Side-chain recognition between a nanobody and LSm3

The target is the U6 snRNA-associated Sm-like protein LSm3 from Hanseniaspora: MSNNHTLDKKKNDLVPLDTLRLNLDMPVTVKLRDCRELRGTLQAFDNHCNLVLSDCVETVFKINDETDKIEILESNESEMLVVRGDNVLLLTT

The starting binder is a nanobody of 114 residues: QVQLVETGGGLVQPGGSLRLSCTASGFSSSYRYMTWYRQAPGKQRELVAVIDLRKNSTNYTDSVRGRFTISRDNTKNMVYLQMNSLKPEDTAVYYCNVFGTDSWGQGTQVTVSS

Computed backbone of the complex, before any changes:
């Protein structure tokens, strides 16, 4: 719960591999560049930071124009998702 | 350690189909995810499809979803990629891989051209 590994991708364009190793088999939250967030278990990664997540919930967000609040547009479940490393904005635990 | 042999590539017209095969030897029972990647000339190798060998669940990148199907045989040492509705942009060398490893075969060339 309290392990907040926030990664600054501006310097490297990629999530550091050491952070991924520390979180194998653990619940993670992955923010994607297209207003999507994935929550699932980190099952595997490769040297390009492509990820395999299991037992995933994908949440699609929008910004409410009136309030500037972030609202959930839809939510989808998947047994497994593959995530391209270049689409990852942020990984938290 | 694991040795990978890809077969089934060839020249095909747009709209055509091919089935790629991957034979793995030296395979450990601990390997869980098998993948197909592809690499066009001058481009980075990109992930195409993944199969979870334990649960048989599959997933695909958006560019091939609905056209390609990853599958395996009952012996667990053969993985396939069925490619339908092929487009010129699918032209690449295709590789299978145990996800997360640095073991690569020679790949198999797929060329989609009139």

The site lies mostly on the target's strands, where the nonpolar A44, F45, V52, M80 and V82 sit among polar and charged residues. The binder's Y33 rests on target Q43, A44 and V52, with F99 alongside, while its L47, V50 and N59 meet target M80, V82 or both. Binder Y37 hydrogen-bonds to target D46, and binder E46 forms a salt bridge with target R84. Numbering is sequential along each chain and follows no antibody scheme.

Every structure and binding effect described here is computed, not measured. Each mutant is made from, and compared with, the working design, the best one so far. Substitutions are always in the binder.

N59L replaces a CDR2 asparagine that hydrogen-bonds to the backbone of target M80 and lies against M80, L81 and V82. The mutant is predicted to lose affinity, and no reliable pose emerges. Leucine is similar in size but cannot form hydrogen bonds through its side chain, so it may crowd the target backbone without offering anything in return.

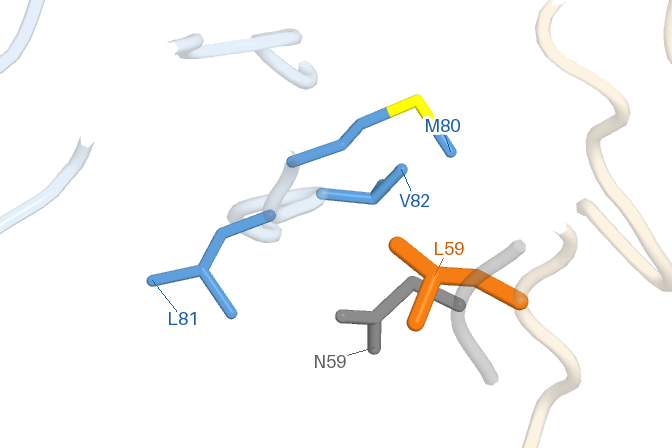
N59L beside target M80, L81 and V82, with the old side chain in gray, the new one in orange and target residues in blue. Dashes in these pictures mark polar contacts in a single prediction; some don't hold up in repeat predictions, and the text doesn't count them.

R32H changes a CDR1 arginine that only grazes target Q43. The computed outcome is no real change in binding. Histidine makes no lasting contact with the target, which suggests that the arginine's length and charge contribute little.

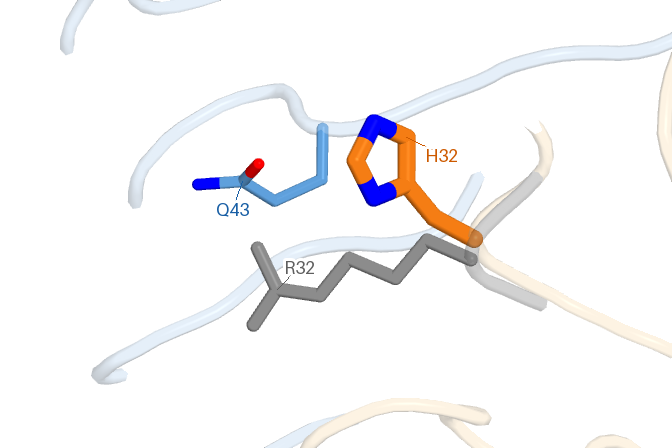
R32H near target Q43.

D52M alters a CDR2 aspartate at the fringe of target M80. With this substitution, modelled binding appears diminished, and the binder has no well-defined placement. A nonpolar neighbor for M80 seems reasonable chemistry, but the slight original contact does little to explain the loss.

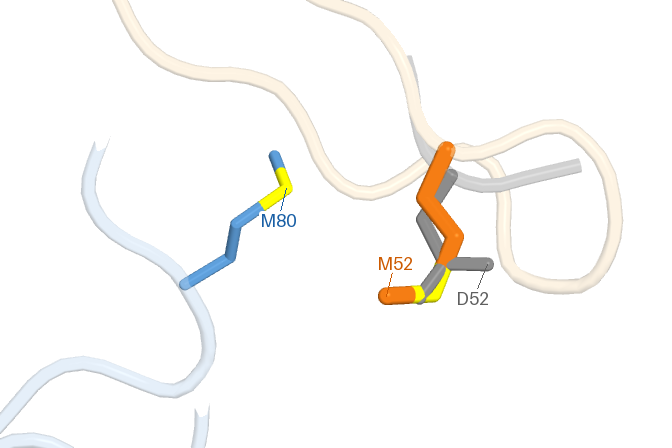
D52M near target M80.

Y33F removes the hydroxyl from the CDR1 ring lying on target Q43, A44 and V52. The mutant is likely, by prediction, to be on par with the working design. Phenylalanine keeps those contacts and also reaches M80, so the ring appears to matter more than the hydroxyl.

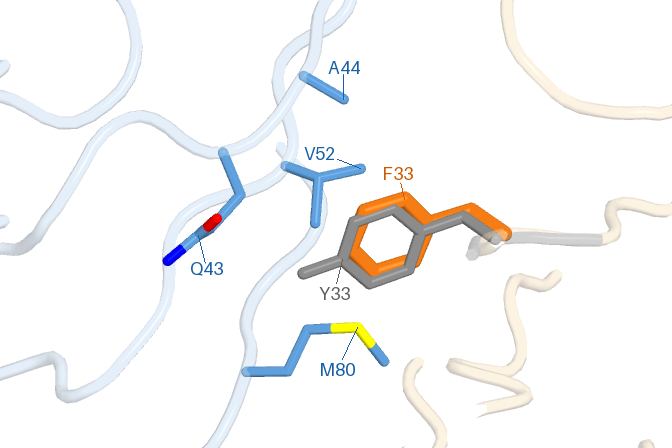
Y33F with target Q43, A44, V52 and M80.

D52F puts an aromatic ring in place of the aspartate that brushes target M80. The predicted effect on binding is negative, again without a dependable pose. Since methionine fares similarly, the position may lack room for a large nonpolar group, or aspartate may help shape the loop.

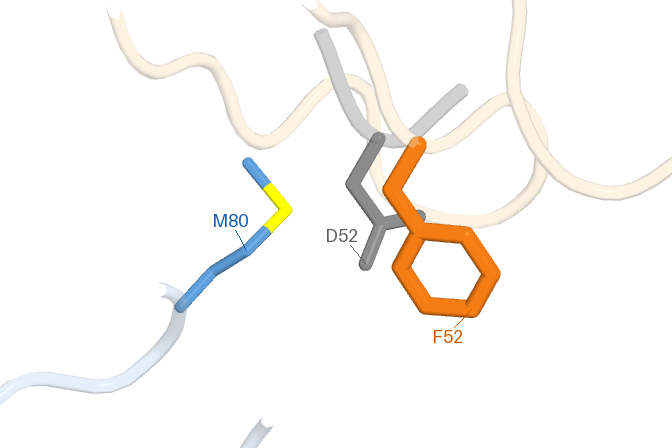
D52F near target M80.

F99Y adds a hydroxyl to the CDR3 phenylalanine that nestles against target A44, F45, D46, N50 and V52. The mutant is expected to lose affinity, and its position on the target is uncertain. The hydroxyl may not fit, or may be shut away from water without a hydrogen-bonding partner.

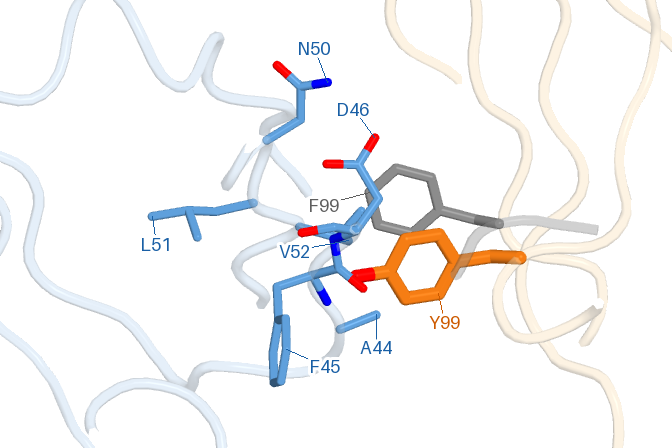
F99Y laid onto the earlier design's pose, with target A44, F45, D46, N50 and V52.

S57Y/F99W enlarges both that phenylalanine and a CDR2 serine in faint contact with target E79 and M80. The computed outcome is a loss of binding, with no convincing arrangement of the complex. Tryptophan could be too large for the space at 99, but the effects of the two substitutions cannot be separated.

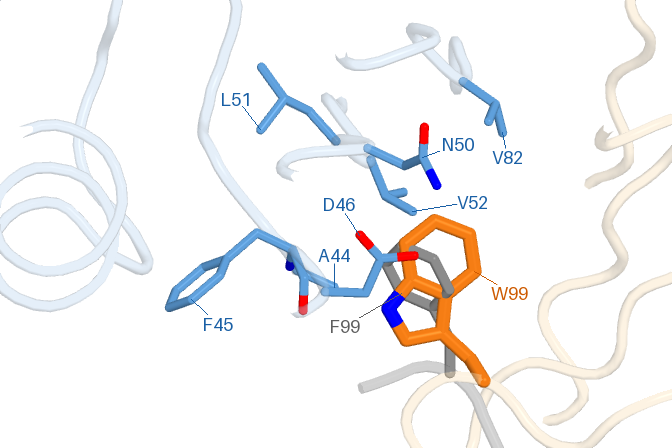
F99W from the double mutant, with target A44, F45, D46, N50, V52 and V82.

F99L exchanges the ring on target A44, F45, D46, N50 and V52 for a smaller aliphatic group. In its presence, predicted binding appears unaffected. Leucine holds on to A44, D46 and V52 while giving up F45 and N50. The patch seems to accept a nonpolar side chain without requiring an aromatic one.

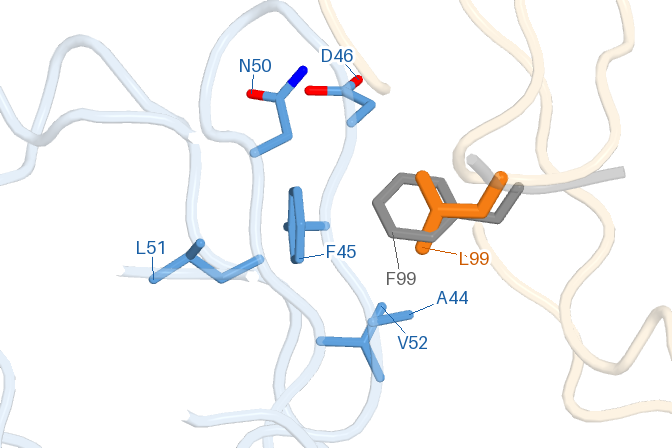
F99L with target A44, F45, D46, N50 and V52.

S57K introduces a positive charge where serine skims target E79 and M80. The mutant is modelled as roughly equal to the working design. Lysine forms a salt bridge with E79, while binder D62 comes close to the similarly charged target D34. The ion pair may only just repay the cost of removing water and restraining a flexible side chain.

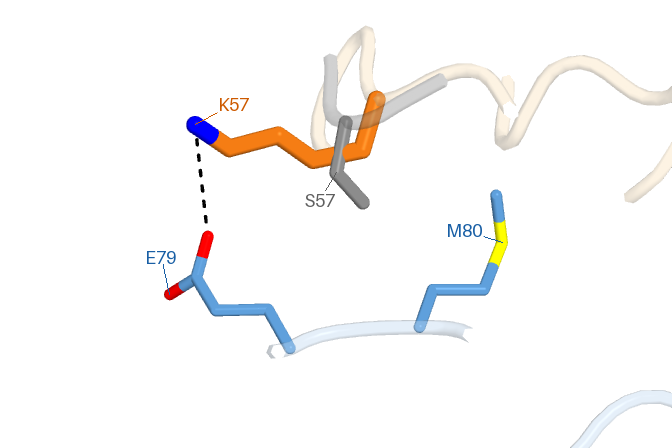
S57K with target E79 and M80.

F99H sets a polar ring where phenylalanine meets target A44, F45, D46, N50 and V52. The expected effect on binding is negative, and no trustworthy pose is found. Histidine is smaller than phenylalanine, so its polarity is a likelier cause than crowding.

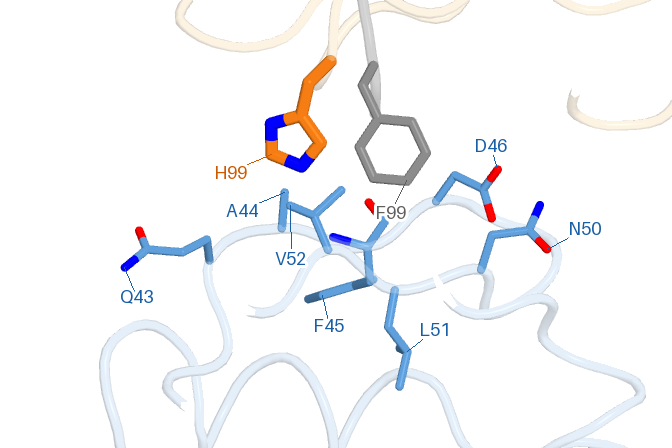
F99H laid onto the earlier design's pose, with target A44, F45, D46, N50 and V52.

S57L places a branched hydrocarbon at the serine that lightly touches target E79 and M80. The mutant is predicted to gain substantial affinity and becomes the working design. Leucine packs against both residues, binder N59 adds a hydrogen bond to the backbone of target V82, and binder D62 again approaches target D34. Leucine probably covers the methionine and the hydrocarbon stem of the glutamate, which appears worth more than pairing with the glutamate's charge.

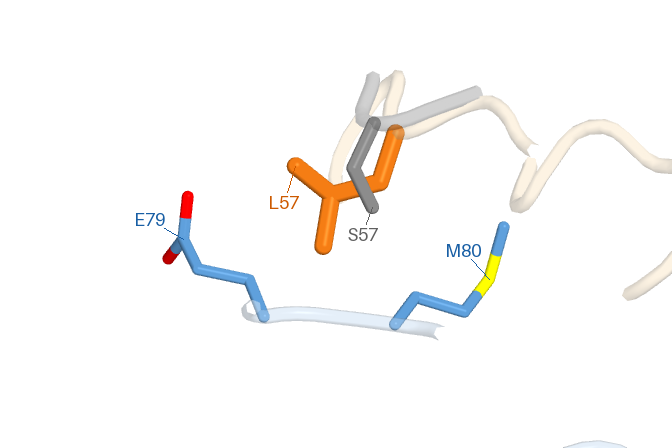
S57L with target E79 and M80.

L57I swaps the leucine on target E79 and M80 for its isomer. The modelled outcome is a loss of binding. Isoleucine touches the same residues, but the hydrogen bond from binder N59 to the target V82 backbone disappears. Branching nearer the main chain may change how CDR2 settles, so shape seems to count as well as nonpolar character.

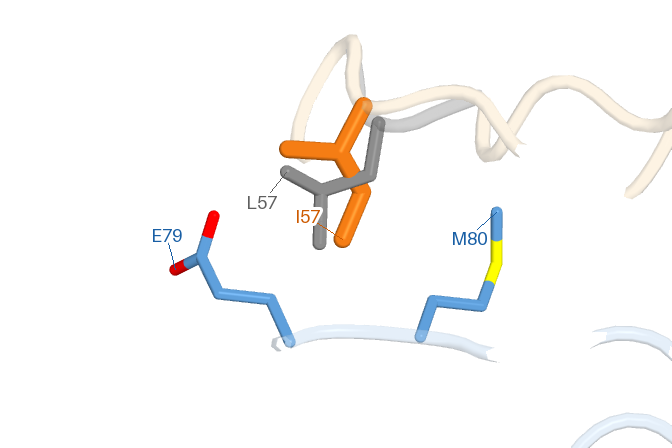
L57I with target E79 and M80.

F99E brings a carboxylate to the position facing target A44, F45, D46, N50 and V52. In its presence, computed binding appears greatly diminished. Glutamate has no stable contact and the pose shifts: binder Y33 leaves target A44 and V52, and binder Y37 loses its hydrogen bond to target D46. Binder Q44 now meets target N47, and binder L47 meets target F45 and D46. Burying a negative charge beside that aspartate is probably too costly.

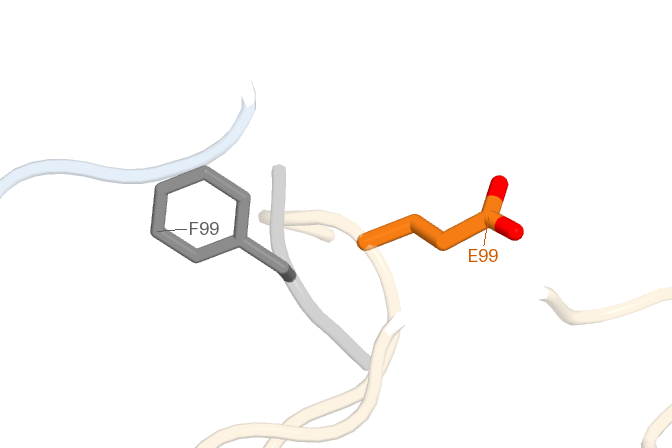
F99E with the old binder laid onto the new pose, where no target residue is near enough to be drawn.

N59G removes the side chain that hydrogen-bonds to the backbone of target M80 and V82 and rests on M80, L81 and V82. The mutant is predicted to bind more tightly and is carried forward, together with L57. Glycine makes only glancing contact with M80 and V82, so its own contacts do not explain the gain. Space may be scarce here, with asparagine's hydrogen bonds only partly offsetting its bulk and glycine letting the surfaces settle together.

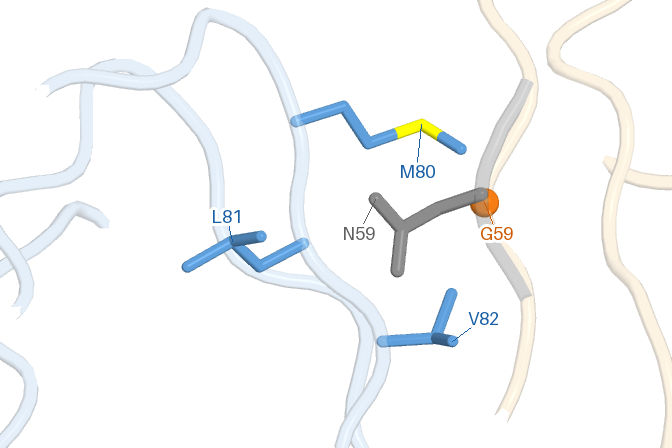
N59G with target M80, L81 and V82.

F99E is next made in this glycine background, where phenylalanine still lies on target A44, F45, D46, N50 and V52. The predicted effect is strongly negative, and this time no clear pose forms. The changes in CDR2 apparently cannot compensate for an acid on this patch.

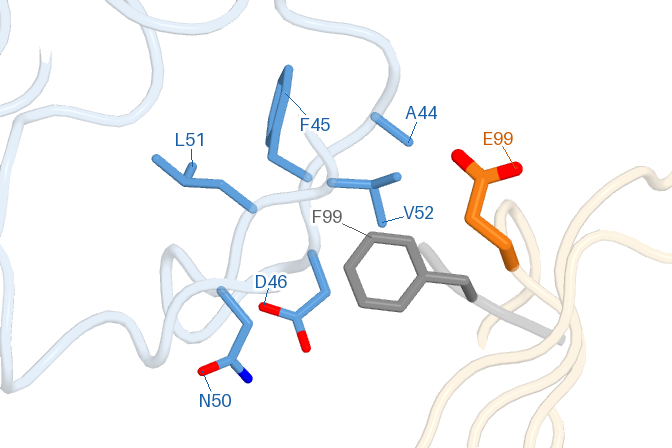
F99E laid onto the earlier design's pose, with target A44, F45, D46, N50 and V52.

T58I/G59F alters a threonine that grazes target M80 and the glycine that grazes M80 and V82. The mutant is expected to lose affinity. Isoleucine remains peripheral, phenylalanine packs on V82, and binder D102 gains a hydrogen bond to target N47. However, binder E46 and T61 lose their contacts with target R84, and binder V50 leaves M80. The ring may wedge the surfaces apart, although T58I could share responsibility.

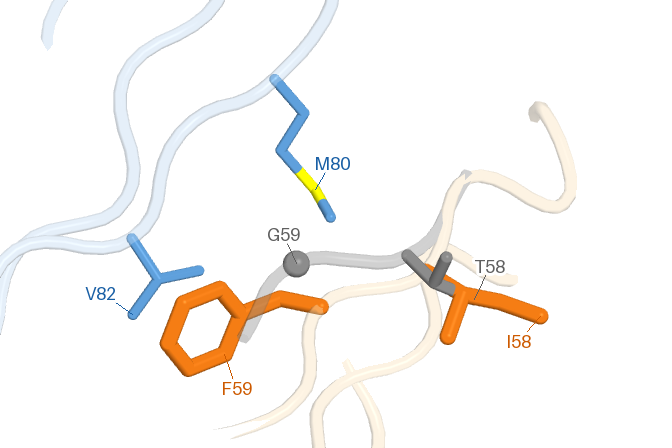
T58I/G59F with target M80 and V82.

Y33F/G59N changes the tyrosine, now resting on target A44 and V52, and returns asparagine to the position just touching M80 and V82. The computed outcome is a loss of binding. Phenylalanine adds contacts with target Q43 and M80, binder R32 hydrogen-bonds to Q43, and asparagine recovers its bonds to the target backbone. Yet binder V50 leaves M80, and binder D62 loses a salt bridge that the working design makes with target R36. The earlier single substitutions point to G59N as the likelier cause.

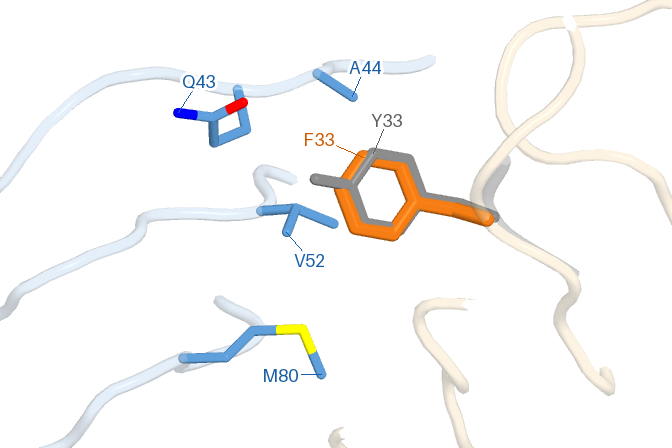
Y33F from the double mutant, with target Q43, A44, V52 and M80.

G59K puts a long, charged side chain where glycine skirts target M80 and V82. With it, modelled binding appears sharply diminished. Lysine packs on both residues and binder Y33 reaches M80, but binder T61 parts from target R84, and binder D62 moves away from target D34 and R36, breaking the salt bridge. Bulk at 59 again seems to cost neighboring contacts, and the charge gains no salt bridge of its own.

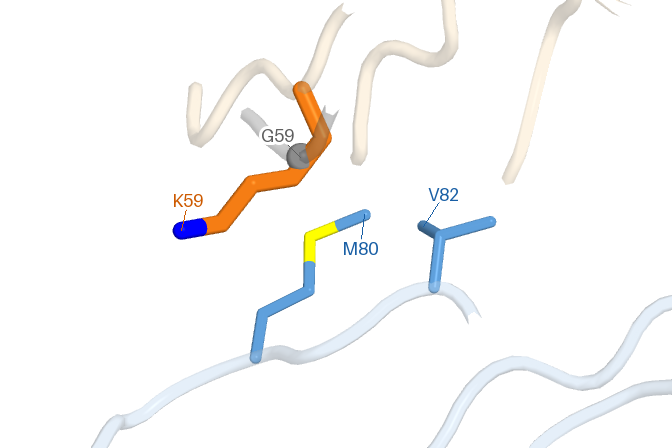
G59K with target M80 and V82.

F99M/T101N replaces the ring on target A44, F45, D46, N50 and V52, along with a CDR3 threonine that has no persistent target contact. The mutant is predicted to bind more tightly and becomes the working design. Methionine preserves all the ring's contacts, N101 stays free of the target, and binder Y37 now packs on target D46 as well as hydrogen-bonding to it. A flexible nonpolar chain may follow this surface better than a rigid ring, but neither substitution is tested alone, so the gain belongs to the pair.

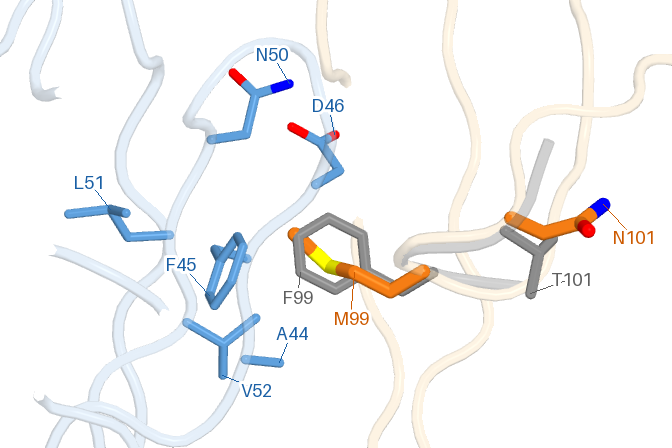
F99M/T101N with target A44, F45, D46, N50 and V52.

The best design overall carries S57L/N59G/F99M/T101N. It is predicted to bind far better than the start, and its interface is modelled with confidence.

Its sequence is: QVQLVETGGGLVQPGGSLRLSCTASGFSSSYRYMTWYRQAPGKQRELVAVIDLRKNLTGYTDSVRGRFTISRDNTKNMVYLQMNSLKPEDTAVYYCNVMGNDSWGQGTQVTVSS

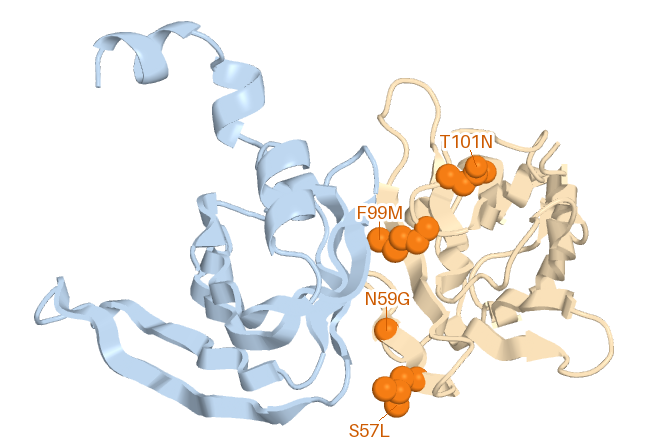
The whole final complex, with the target in pale blue, the binder in pale orange and side chains that differ from the start as orange spheres.

For this target, the predictions favor well-fitted nonpolar side chains at two places. Binder position 57 covers target E79 and M80, where leucine does better than serine, lysine or isoleucine. Binder position 99 covers target A44, F45, D46, N50 and V52. It accepts phenylalanine or leucine, and methionine, paired with N101, is in the best design. Beside target M80 and V82, position 59 does best as glycine, even at the expense of hydrogen bonds.

Around these positions, either tyrosine or phenylalanine serves at binder 33, and binder L47 and V50 lie against target V82. The modelled interface also retains the hydrogen bond from binder Y37 to target D46 and the salt bridges from binder E46 and D62 to target R84 and R36, respectively, though none is tested by direct substitution. The predictions argue against polar or acidic groups at 99, bulk at 59 and large nonpolar replacements for binder D52.